Engineer: The target is a PH domain-containing protein from Sodaliphilus pleomorphus: MAYEFTASRVSGDGNAVFPDKLIITDEFVIYRKSRVIGYKETKIRLSSVGSVSVRQHLLFADIIIESKGGNVIVARGFSRGEAREIADLLEE

The starting nanobody is: DVQLVESGGGLVQAGGSLRLSCAASGFTFSSSAMYWGRQAPGKGREWVSGILPSSGITAYASSVKGRFTISRDNAKNTLYLQMNNLKPEDTALYYCAKRLKKGRSVMPSFEDAYWGQGTQVTVSS

Predicted structure:
């Protein structure tokens, strides 16, 4: 089972045709950043999440997820409500 | 006190549809993730679906994806499960649930969820 959050296409950082996605499974947080051809994924094990921060802007928010091993996801272009919900899912 | 009261179960032929409801009270429904689980005769409980409170993002077990649709009405404090194309293996006691403890899982462990009384769904061939 997984929750899939889709970034806004109007955030200025998203792809208008293929939006970025943040996927939360029982094992991983996966950030899929769309490219013109294909995509780039960053995976962090849920057990390895060290901190989660939310940076709010006027219309949108960024979620910063840092692993205990130093890997970082910066997920941009989500609503403030979505960003808070993602942070709540990842907090312990 | 938390209460979750399921309804809408019954006997239906294979290929048929049912809509389950869960009336919730005793907590802030609009800020709670909500879940459907089930228990078939002689088997353990399993999670069926979940829905997040703010985004409305859903998750489904692979066995029901494409056939079942979870939804919520925060104004009515009610959770729904639309079940289409029902199969005999869907026969189970269906439960509404809420998470008792925060955790980094899509679904809580069964001990970390509050369960309603359940509503019986029986699918005949």
């Amino acid at each position: 089972m997984a929750y899939e959050f889709t970034a806004s296409r109007v955030s200025g950082d998203g792809n208008a045709v293929f939006p970025d996605k943040l996927i939360i499974t029982d094992e991983f947080v996966i950030y899929r950043k769309s490219r013109v051809i294909g995509y780039k994924e960053t995976k962090i094990r849920l057990s390895s999440v060290g901190s989660v921060s939310v940076r709010q802007h006027l219309l949108f928010a960024d979620i910063i997820i840092e692993s205990k091993g130093g890997n970082v996801i910066v997920a941009r272009g989500f609503s403030r409500g979505e960003a808070r919900e993602i942070a709540d899912l990842l907090e312990e | 006190d938390v209460q979750l009261v399921e309804s809408g179960g019954g006997l239906v032929q294979a290929g048929g549809s049912l809509r389950l409801s869960c009336a919730a009270s005793g907590f802030t429904f609009s800020s709670s993730a909500m879940y459907w689980g089930r228990q078939a005769p002689g088997k353990g409980r399993e999670w069926v679906s979940g829905i997040l409170p703010s985004s409305g993002i859903t998750a489904y077990a692979s066995s029901v994806k494409g056939r079942f649709t979870i939804s919520r009405d925060n104004a009515k404090n009610t959770l729904y499960l639309q079940m289409n194309n029902l199969k005999p293996e869907d026969t189970a006691l269906y439960y509404c649930a809420k998470r008792l403890k925060k955790g980094r899982s899509v679904m809580p462990s069964f001990e970390d969820a509050y369960w309603g009384q359940g509503t019986q769904v029986t699918v005949s061939s």

Where do they meet?

Analyst: Nothing here rests on measured binding; every structure and effect is predicted. Numbering is sequential along each chain, not an antibody scheme. The binder's CDR2 covers target strand residues Tyr3 and Phe5 and helix residues Glu85 and Leu89. Its CDR3 reaches target Met1, Thr25, Asp26 and the region around Leu90.

Engineer: Binder Pro53 grazes target Glu85, and binder Met107 rests on target Met1. How would you classify P53G with M107L?

Analyst: Affinity-reducing, by prediction. Gly53 gains a backbone hydrogen bond to Glu85 and Leu107 still meets Met1, but binder Val106 loses its backbone bond to target Tyr3. Glycine may loosen the loop, though either substitution could be responsible.

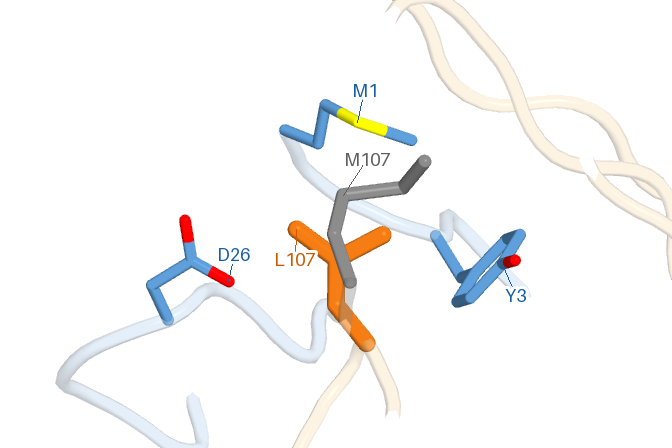
M107L near target Met1, Tyr3 and Asp26, with the old side chain gray, the new orange and the target blue. Dashes in these pictures mark polar contacts in a single prediction; some don't hold up in repeat predictions, and the text doesn't count them.

Engineer: Binder Ala33, in CDR1, has no stable contact. Is binding preserved with A33W?

Analyst: Preserved and improved in the model, so this becomes the reference, the best design so far and the base for further substitutions. Trp33 lies against target Glu85, Asp88 and Leu89. Its broad ring probably covers helix surface that alanine cannot reach.

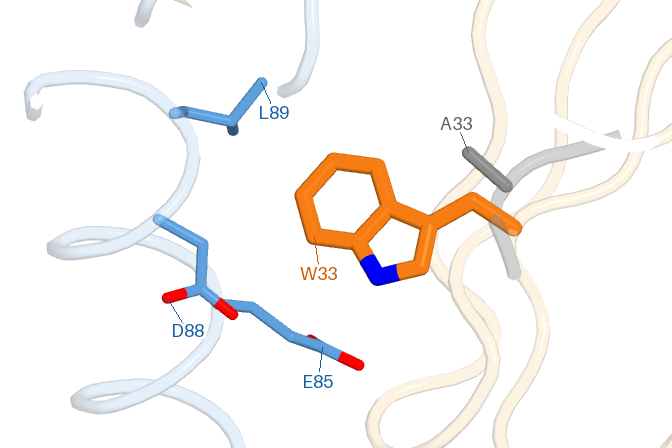
A33W beside target Glu85, Asp88 and Leu89.

Engineer: Binder Ile57 contacts target Tyr3, Glu4 and Phe5. Is I57V worse than the reference?

Analyst: No, it's predicted to be better and is carried forward. Val57 gives up Glu4 but keeps both aromatics, and binder Val106 regains its bond to Tyr3. The shorter hydrophobic side chain may fit the strand more comfortably.

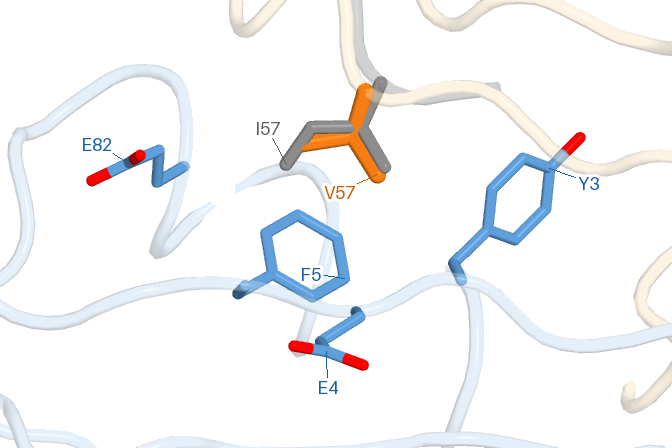
I57V with target Tyr3, Glu4, Phe5 and Glu82.

Engineer: Binder Gly103 skims target Asp88, Leu89 and Glu91, while binder Val106 sits against target Met1, Tyr3, Thr25 and Asp26. How does G103L with V106W classify?

Analyst: As strongly reducing predicted affinity. Leu103 stays peripheral, Trp106 lacks valine's backbone bond to Asp26, and binder Trp47 leaves Met1. Tryptophan may crowd this spot, but its effect isn't isolated.

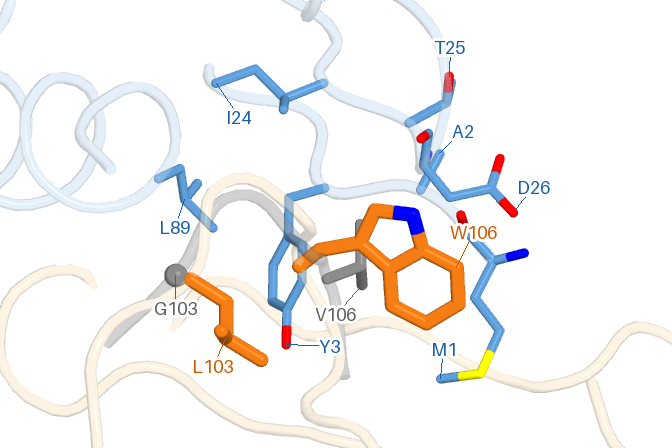
V106W and G103L with target Met1, Tyr3, Thr25, Asp26 and Leu89.

Engineer: Binder Thr58 only brushes target Ala2 and Tyr3. Does T58Y preserve binding?

Analyst: No, modelled binding is reduced. The ring adds no firm contact, while binder Trp47 loses target Met1 and binder Arg104 loses target Val49. The bulk may shift how the nanobody sits.

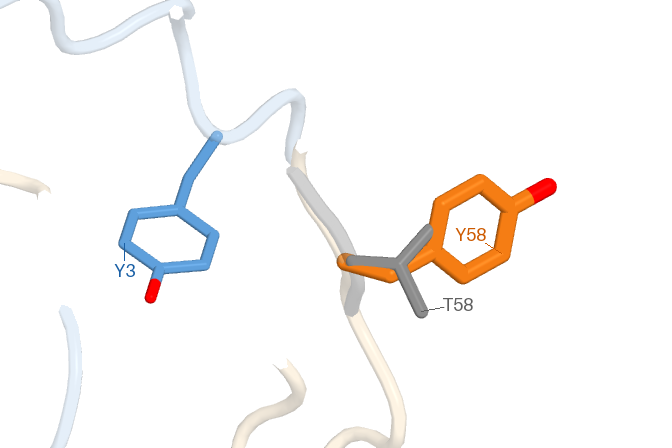
T58Y near target Tyr3.

Engineer: Binder Trp33 covers the target helix, and binder Val57 meets target Tyr3 and Phe5. Is W33I with V57T worse?

Analyst: Yes, it's predicted to be worse. Ile33 hardly reaches the target, and Thr57 loses Phe5. Reduced nonpolar packing at either position could explain it.

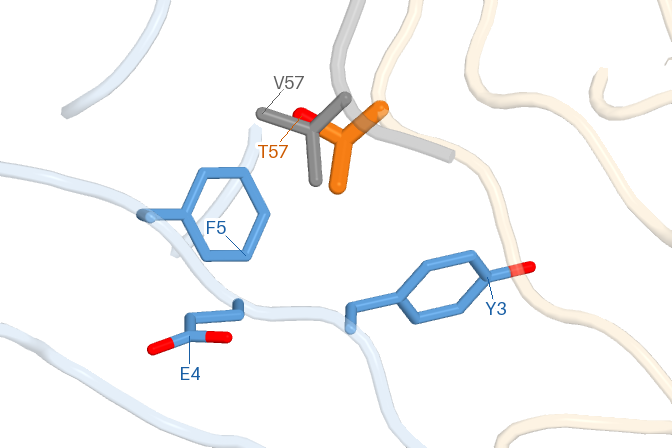
V57T beside target Tyr3, Glu4 and Phe5.

Engineer: Binder Ser55 hydrogen-bonds to target Glu85, and binder Met107 contacts target Met1. Classify S55T with M107G.

Analyst: Strongly affinity-reducing in the prediction. Thr55 keeps the bonds and adds target Glu82, but Gly107 scarcely meets Met1, and binder Trp33 loses Glu85. Removing methionine plausibly costs both packing and loop rigidity.

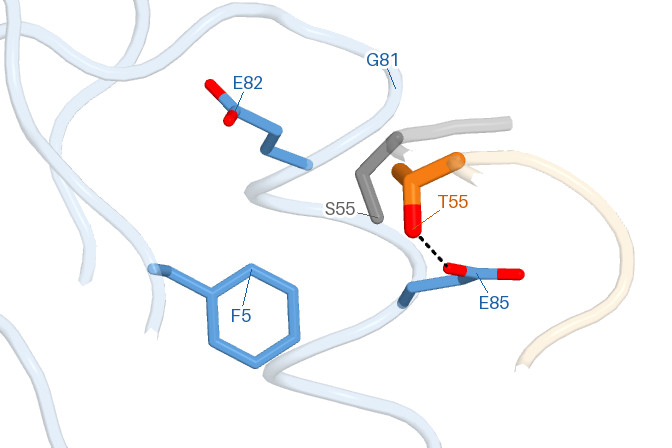
S55T with target Phe5, Gly81, Glu82 and Glu85.

Engineer: Binder Gly50 makes marginal contact with target Tyr3. Is binding preserved with G50K?

Analyst: No, it's expected to fall. Lys50 reaches target Met1 and Tyr3, but binder Arg104 loses target Val49, and target Asp88 switches its salt bridge from binder Lys102 to Arg99. Accommodating a long, charged side chain here may cost more than it returns.

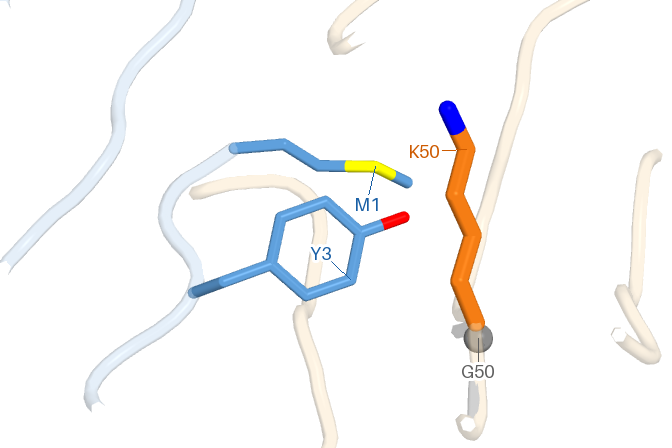
G50K beside target Met1 and Tyr3.

Engineer: Back to binder Ser55, the partner of target Glu85. Is S55T alone worse than the reference?

Analyst: Yes, computed binding is worse. Thr55 again adds target Glu82, while binder Trp33 loses Glu85 and binder Ser54 loses target Gly81. The extra methyl probably nudges these residues away from the helix. The paired variant's larger drop suggests that M107G also hurts.

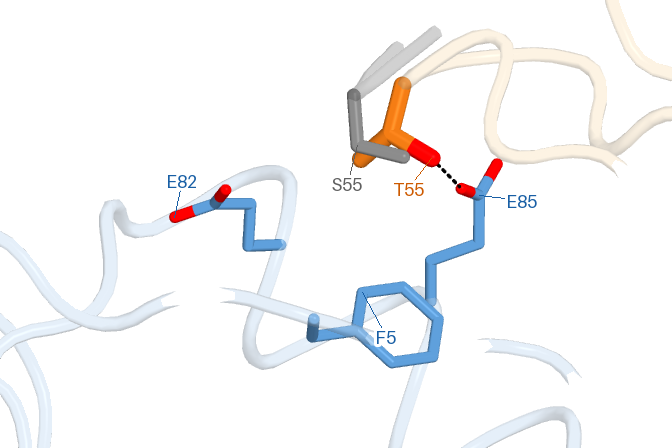
S55T near target Phe5, Glu82 and Glu85.

Engineer: How does T58A classify, given binder Thr58's faint contact with target Ala2 and Tyr3?

Analyst: Neutral, by prediction, so the reference stays. Ala58 is equally peripheral, and binder Trp33 loses its packing against target Glu85 without evident cost.

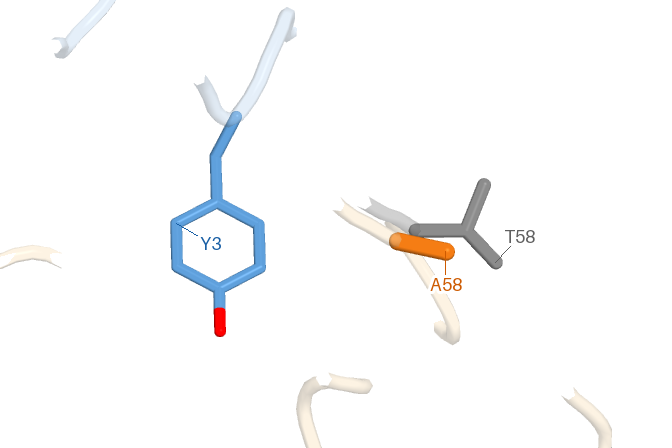
T58A near target Tyr3.

Engineer: And does T58S, at that same lightly touching position, preserve binding?

Analyst: Yes, it's essentially preserved in the model, and the reference keeps threonine. Contacts are unchanged. This position seems to accept small side chains, with or without a hydroxyl.

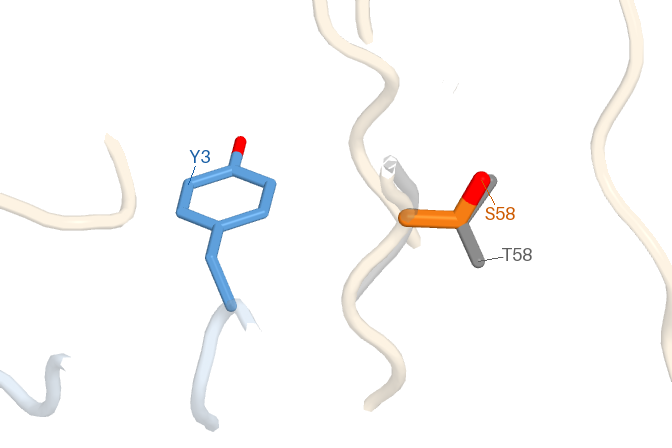
T58S near target Tyr3.

Engineer: Binder Gly103 borders target Asp88, Leu89 and Glu91, and binder Val106 makes backbone bonds to target Tyr3 and Asp26. Is G103F with V106A worse?

Analyst: No, predicted binding is better, and both join the reference. Ala106 trades the Tyr3 bond for a backbone-to-backbone bond with target Thr25, perhaps because a smaller residue can approach more closely. Phe103 hardly touches the target, but binder Arg99 now forms a salt bridge with Asp88, as binder Lys102 moves its bridge to Glu91.

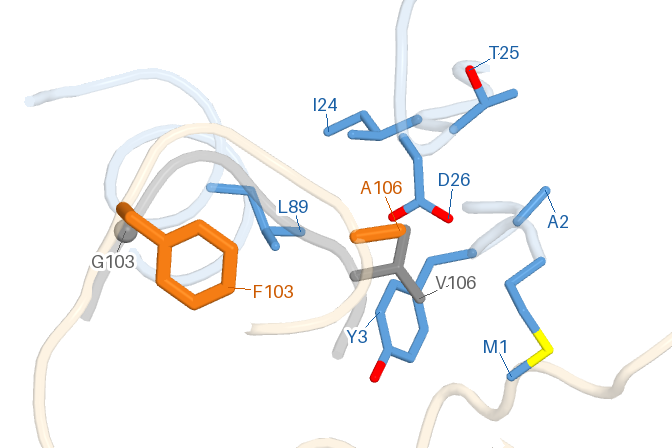
V106A and G103F with target Met1, Tyr3, Thr25, Asp26 and Leu89.

Engineer: Binder Ala59 rests against target Ala2 and Tyr3. Which class is A59V?

Analyst: Affinity-reducing, as modelled. Val59 adds target Met1, but binder Ala106 and Met107 lose their backbone bonds to target Thr25 and Asp26, respectively. The added bulk may push CDR3 out of alignment.

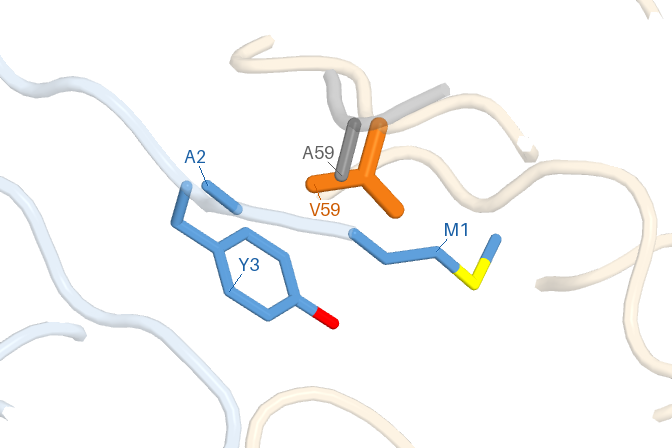
A59V beside target Met1, Ala2 and Tyr3.

Engineer: Binder Phe103 only grazes target Asp88 and Leu89. Is binding preserved on reverting it with F103G?

Analyst: No, it's predicted to weaken. The bridges from binder Arg99 and Lys102 to target Asp88 and Glu91 disappear, with Lys102 returning to Asp88, and binder Ser105 loses its bond to target Asp26. So Phe103 itself contributes, probably by shaping CDR3.

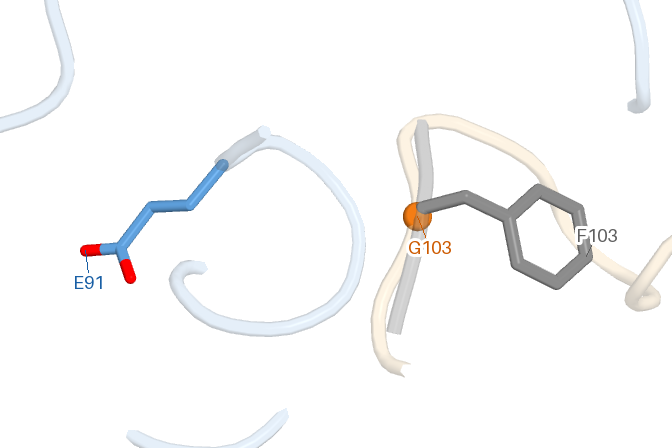
F103G near target Glu91.

Engineer: Binder Pro53 and Phe103 both touch the target helix only lightly. Is P53N with F103L worse?

Analyst: Yes, far worse in the prediction. Asn53 gains a backbone bond to target Glu85, but binder Arg99 and Ser105 lose their links to target Asp88 and Asp26. Those losses echo F103G, suggesting leucine cannot replace the ring, though losing proline may matter too.

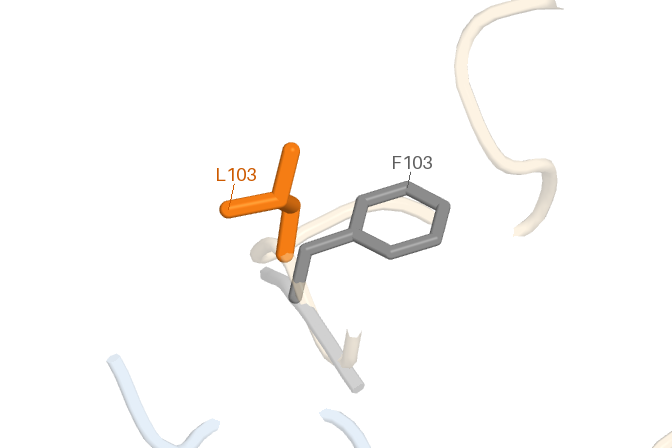
F103L, with no target residue close enough to draw.

Engineer: Binder Ser55 still bonds to target Glu85. How does S55T classify on this reference?

Analyst: Again affinity-reducing, by computation. Thr55 gains target Glu82, while binder Trp33 loses Glu85 and binder Arg99 and Lys102 lose target Asp88. Branching here seems to disturb the fit along the helix.

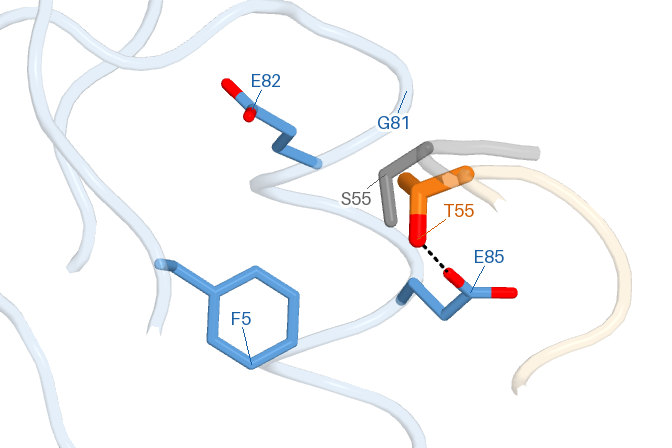
S55T with target Phe5, Gly81, Glu82 and Glu85.

Engineer: Binder Arg99 forms a salt bridge with target Asp88. Does R99E preserve binding?

Analyst: No, predicted binding drops sharply. Glu99 finds no lasting contact, binder Lys102 loses its bridge to target Glu91, and binder Arg104 loses target Val49. This acidic surface probably repels the new negative charge.

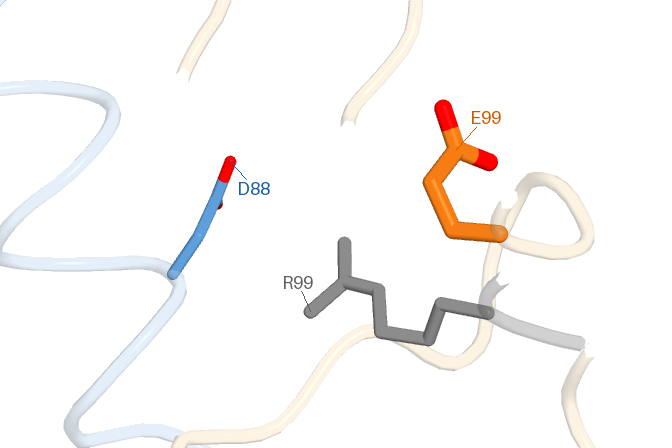
R99E near target Asp88.

Engineer: Binder Ser54 contacts target Glu85. Binder Met107 lies on target Met1 and makes a backbone bond to target Asp26. Is S54I with M107I worse?

Analyst: Yes, much worse as modelled. Ile54 adds target Gly81, but binder residues 106 and 107 both lose backbone bonds to Asp26, and binder Arg99 loses its salt bridge. A branched residue at 107 may distort the loop, though the two effects can't be separated.

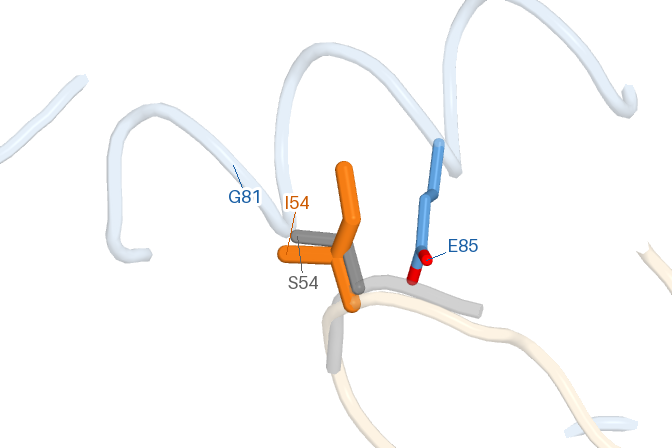
S54I beside target Gly81 and Glu85.

Engineer: Binder Ile51 brushes target Tyr3, and binder Met107 meets target Met1 and Asp26. Classify I51Y with M107I.

Analyst: Affinity-reducing, in the prediction. Tyr51 has no stable contact. Ile107 keeps Met1 but loses the Asp26 bond, and binder Ser105 and Ala106 lose bonds to target Asp26 and Thr25, respectively. Both M107I variants disturb this stretch, which implicates isoleucine without isolating it.

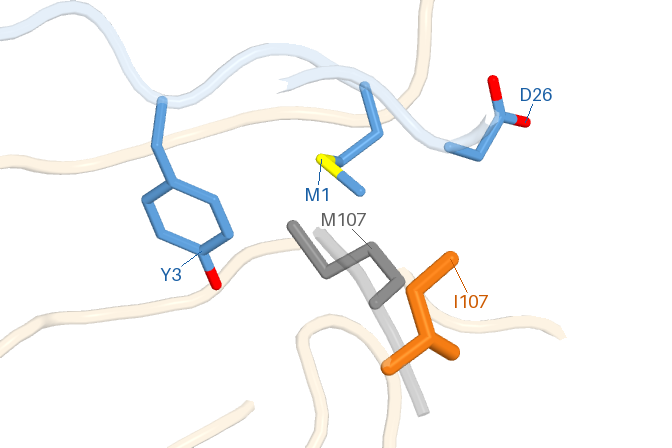
M107I with target Met1, Tyr3 and Asp26.

Engineer: Which design is best overall?

Analyst: The one carrying A33W, I57V, G103F and V106A. It is predicted to bind far better than the start, with a confidently modelled interface: DVQLVESGGGLVQAGGSLRLSCAASGFTFSSSWMYWGRQAPGKGREWVSGILPSSGVTAYASSVKGRFTISRDNAKNTLYLQMNNLKPEDTALYYCAKRLKKFRSAMPSFEDAYWGQGTQVTVSS

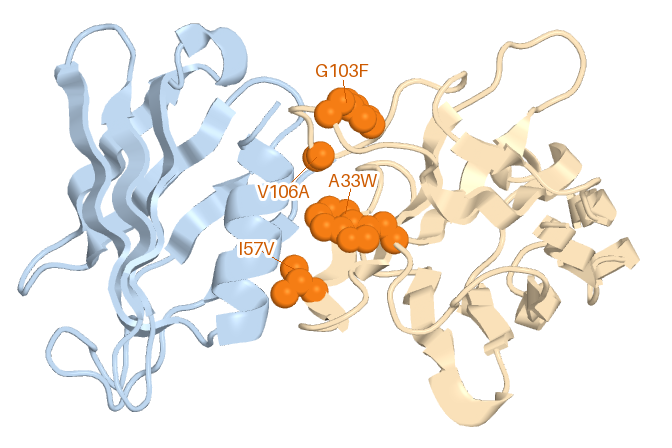
The final complex, with the target pale blue, the binder pale orange and the substituted side chains as orange spheres.

Engineer: What does this target want from a binder?

Analyst: Along the target helix, the predictions favor a broad aromatic, binder Trp33, over target Glu85, Asp88 and Leu89, with small binder residues Ser54 and Ser55 hydrogen-bonding to Glu85. They favor positive charge opposite the acids: binder Arg99, Lys102 and Arg104 pair with target Asp88, Glu91 and Glu92. Arg104 also bonds to the target backbone at Leu46, Val49 and Leu90.

Around target Tyr3 and Phe5, they favor modest nonpolar side chains, namely binder Leu52, Val57 and Ala59. Binder Ser105, Ala106 and Met107 supply hydrogen bonds to the target's Thr25 and Asp26 loop, with binder Phe103 apparently supporting the shape of CDR3.

They disfavor negative charge at binder position 99, threonine at 55, glycine at 103, and the larger residues tried at 50, 58 and 59. Replacing binder Pro53 or Met107, or enlarging 106, also looks unfavorable, though only paired variants show it. An added contact often fails to improve predicted binding when existing hydrogen bonds and salt bridges are lost elsewhere.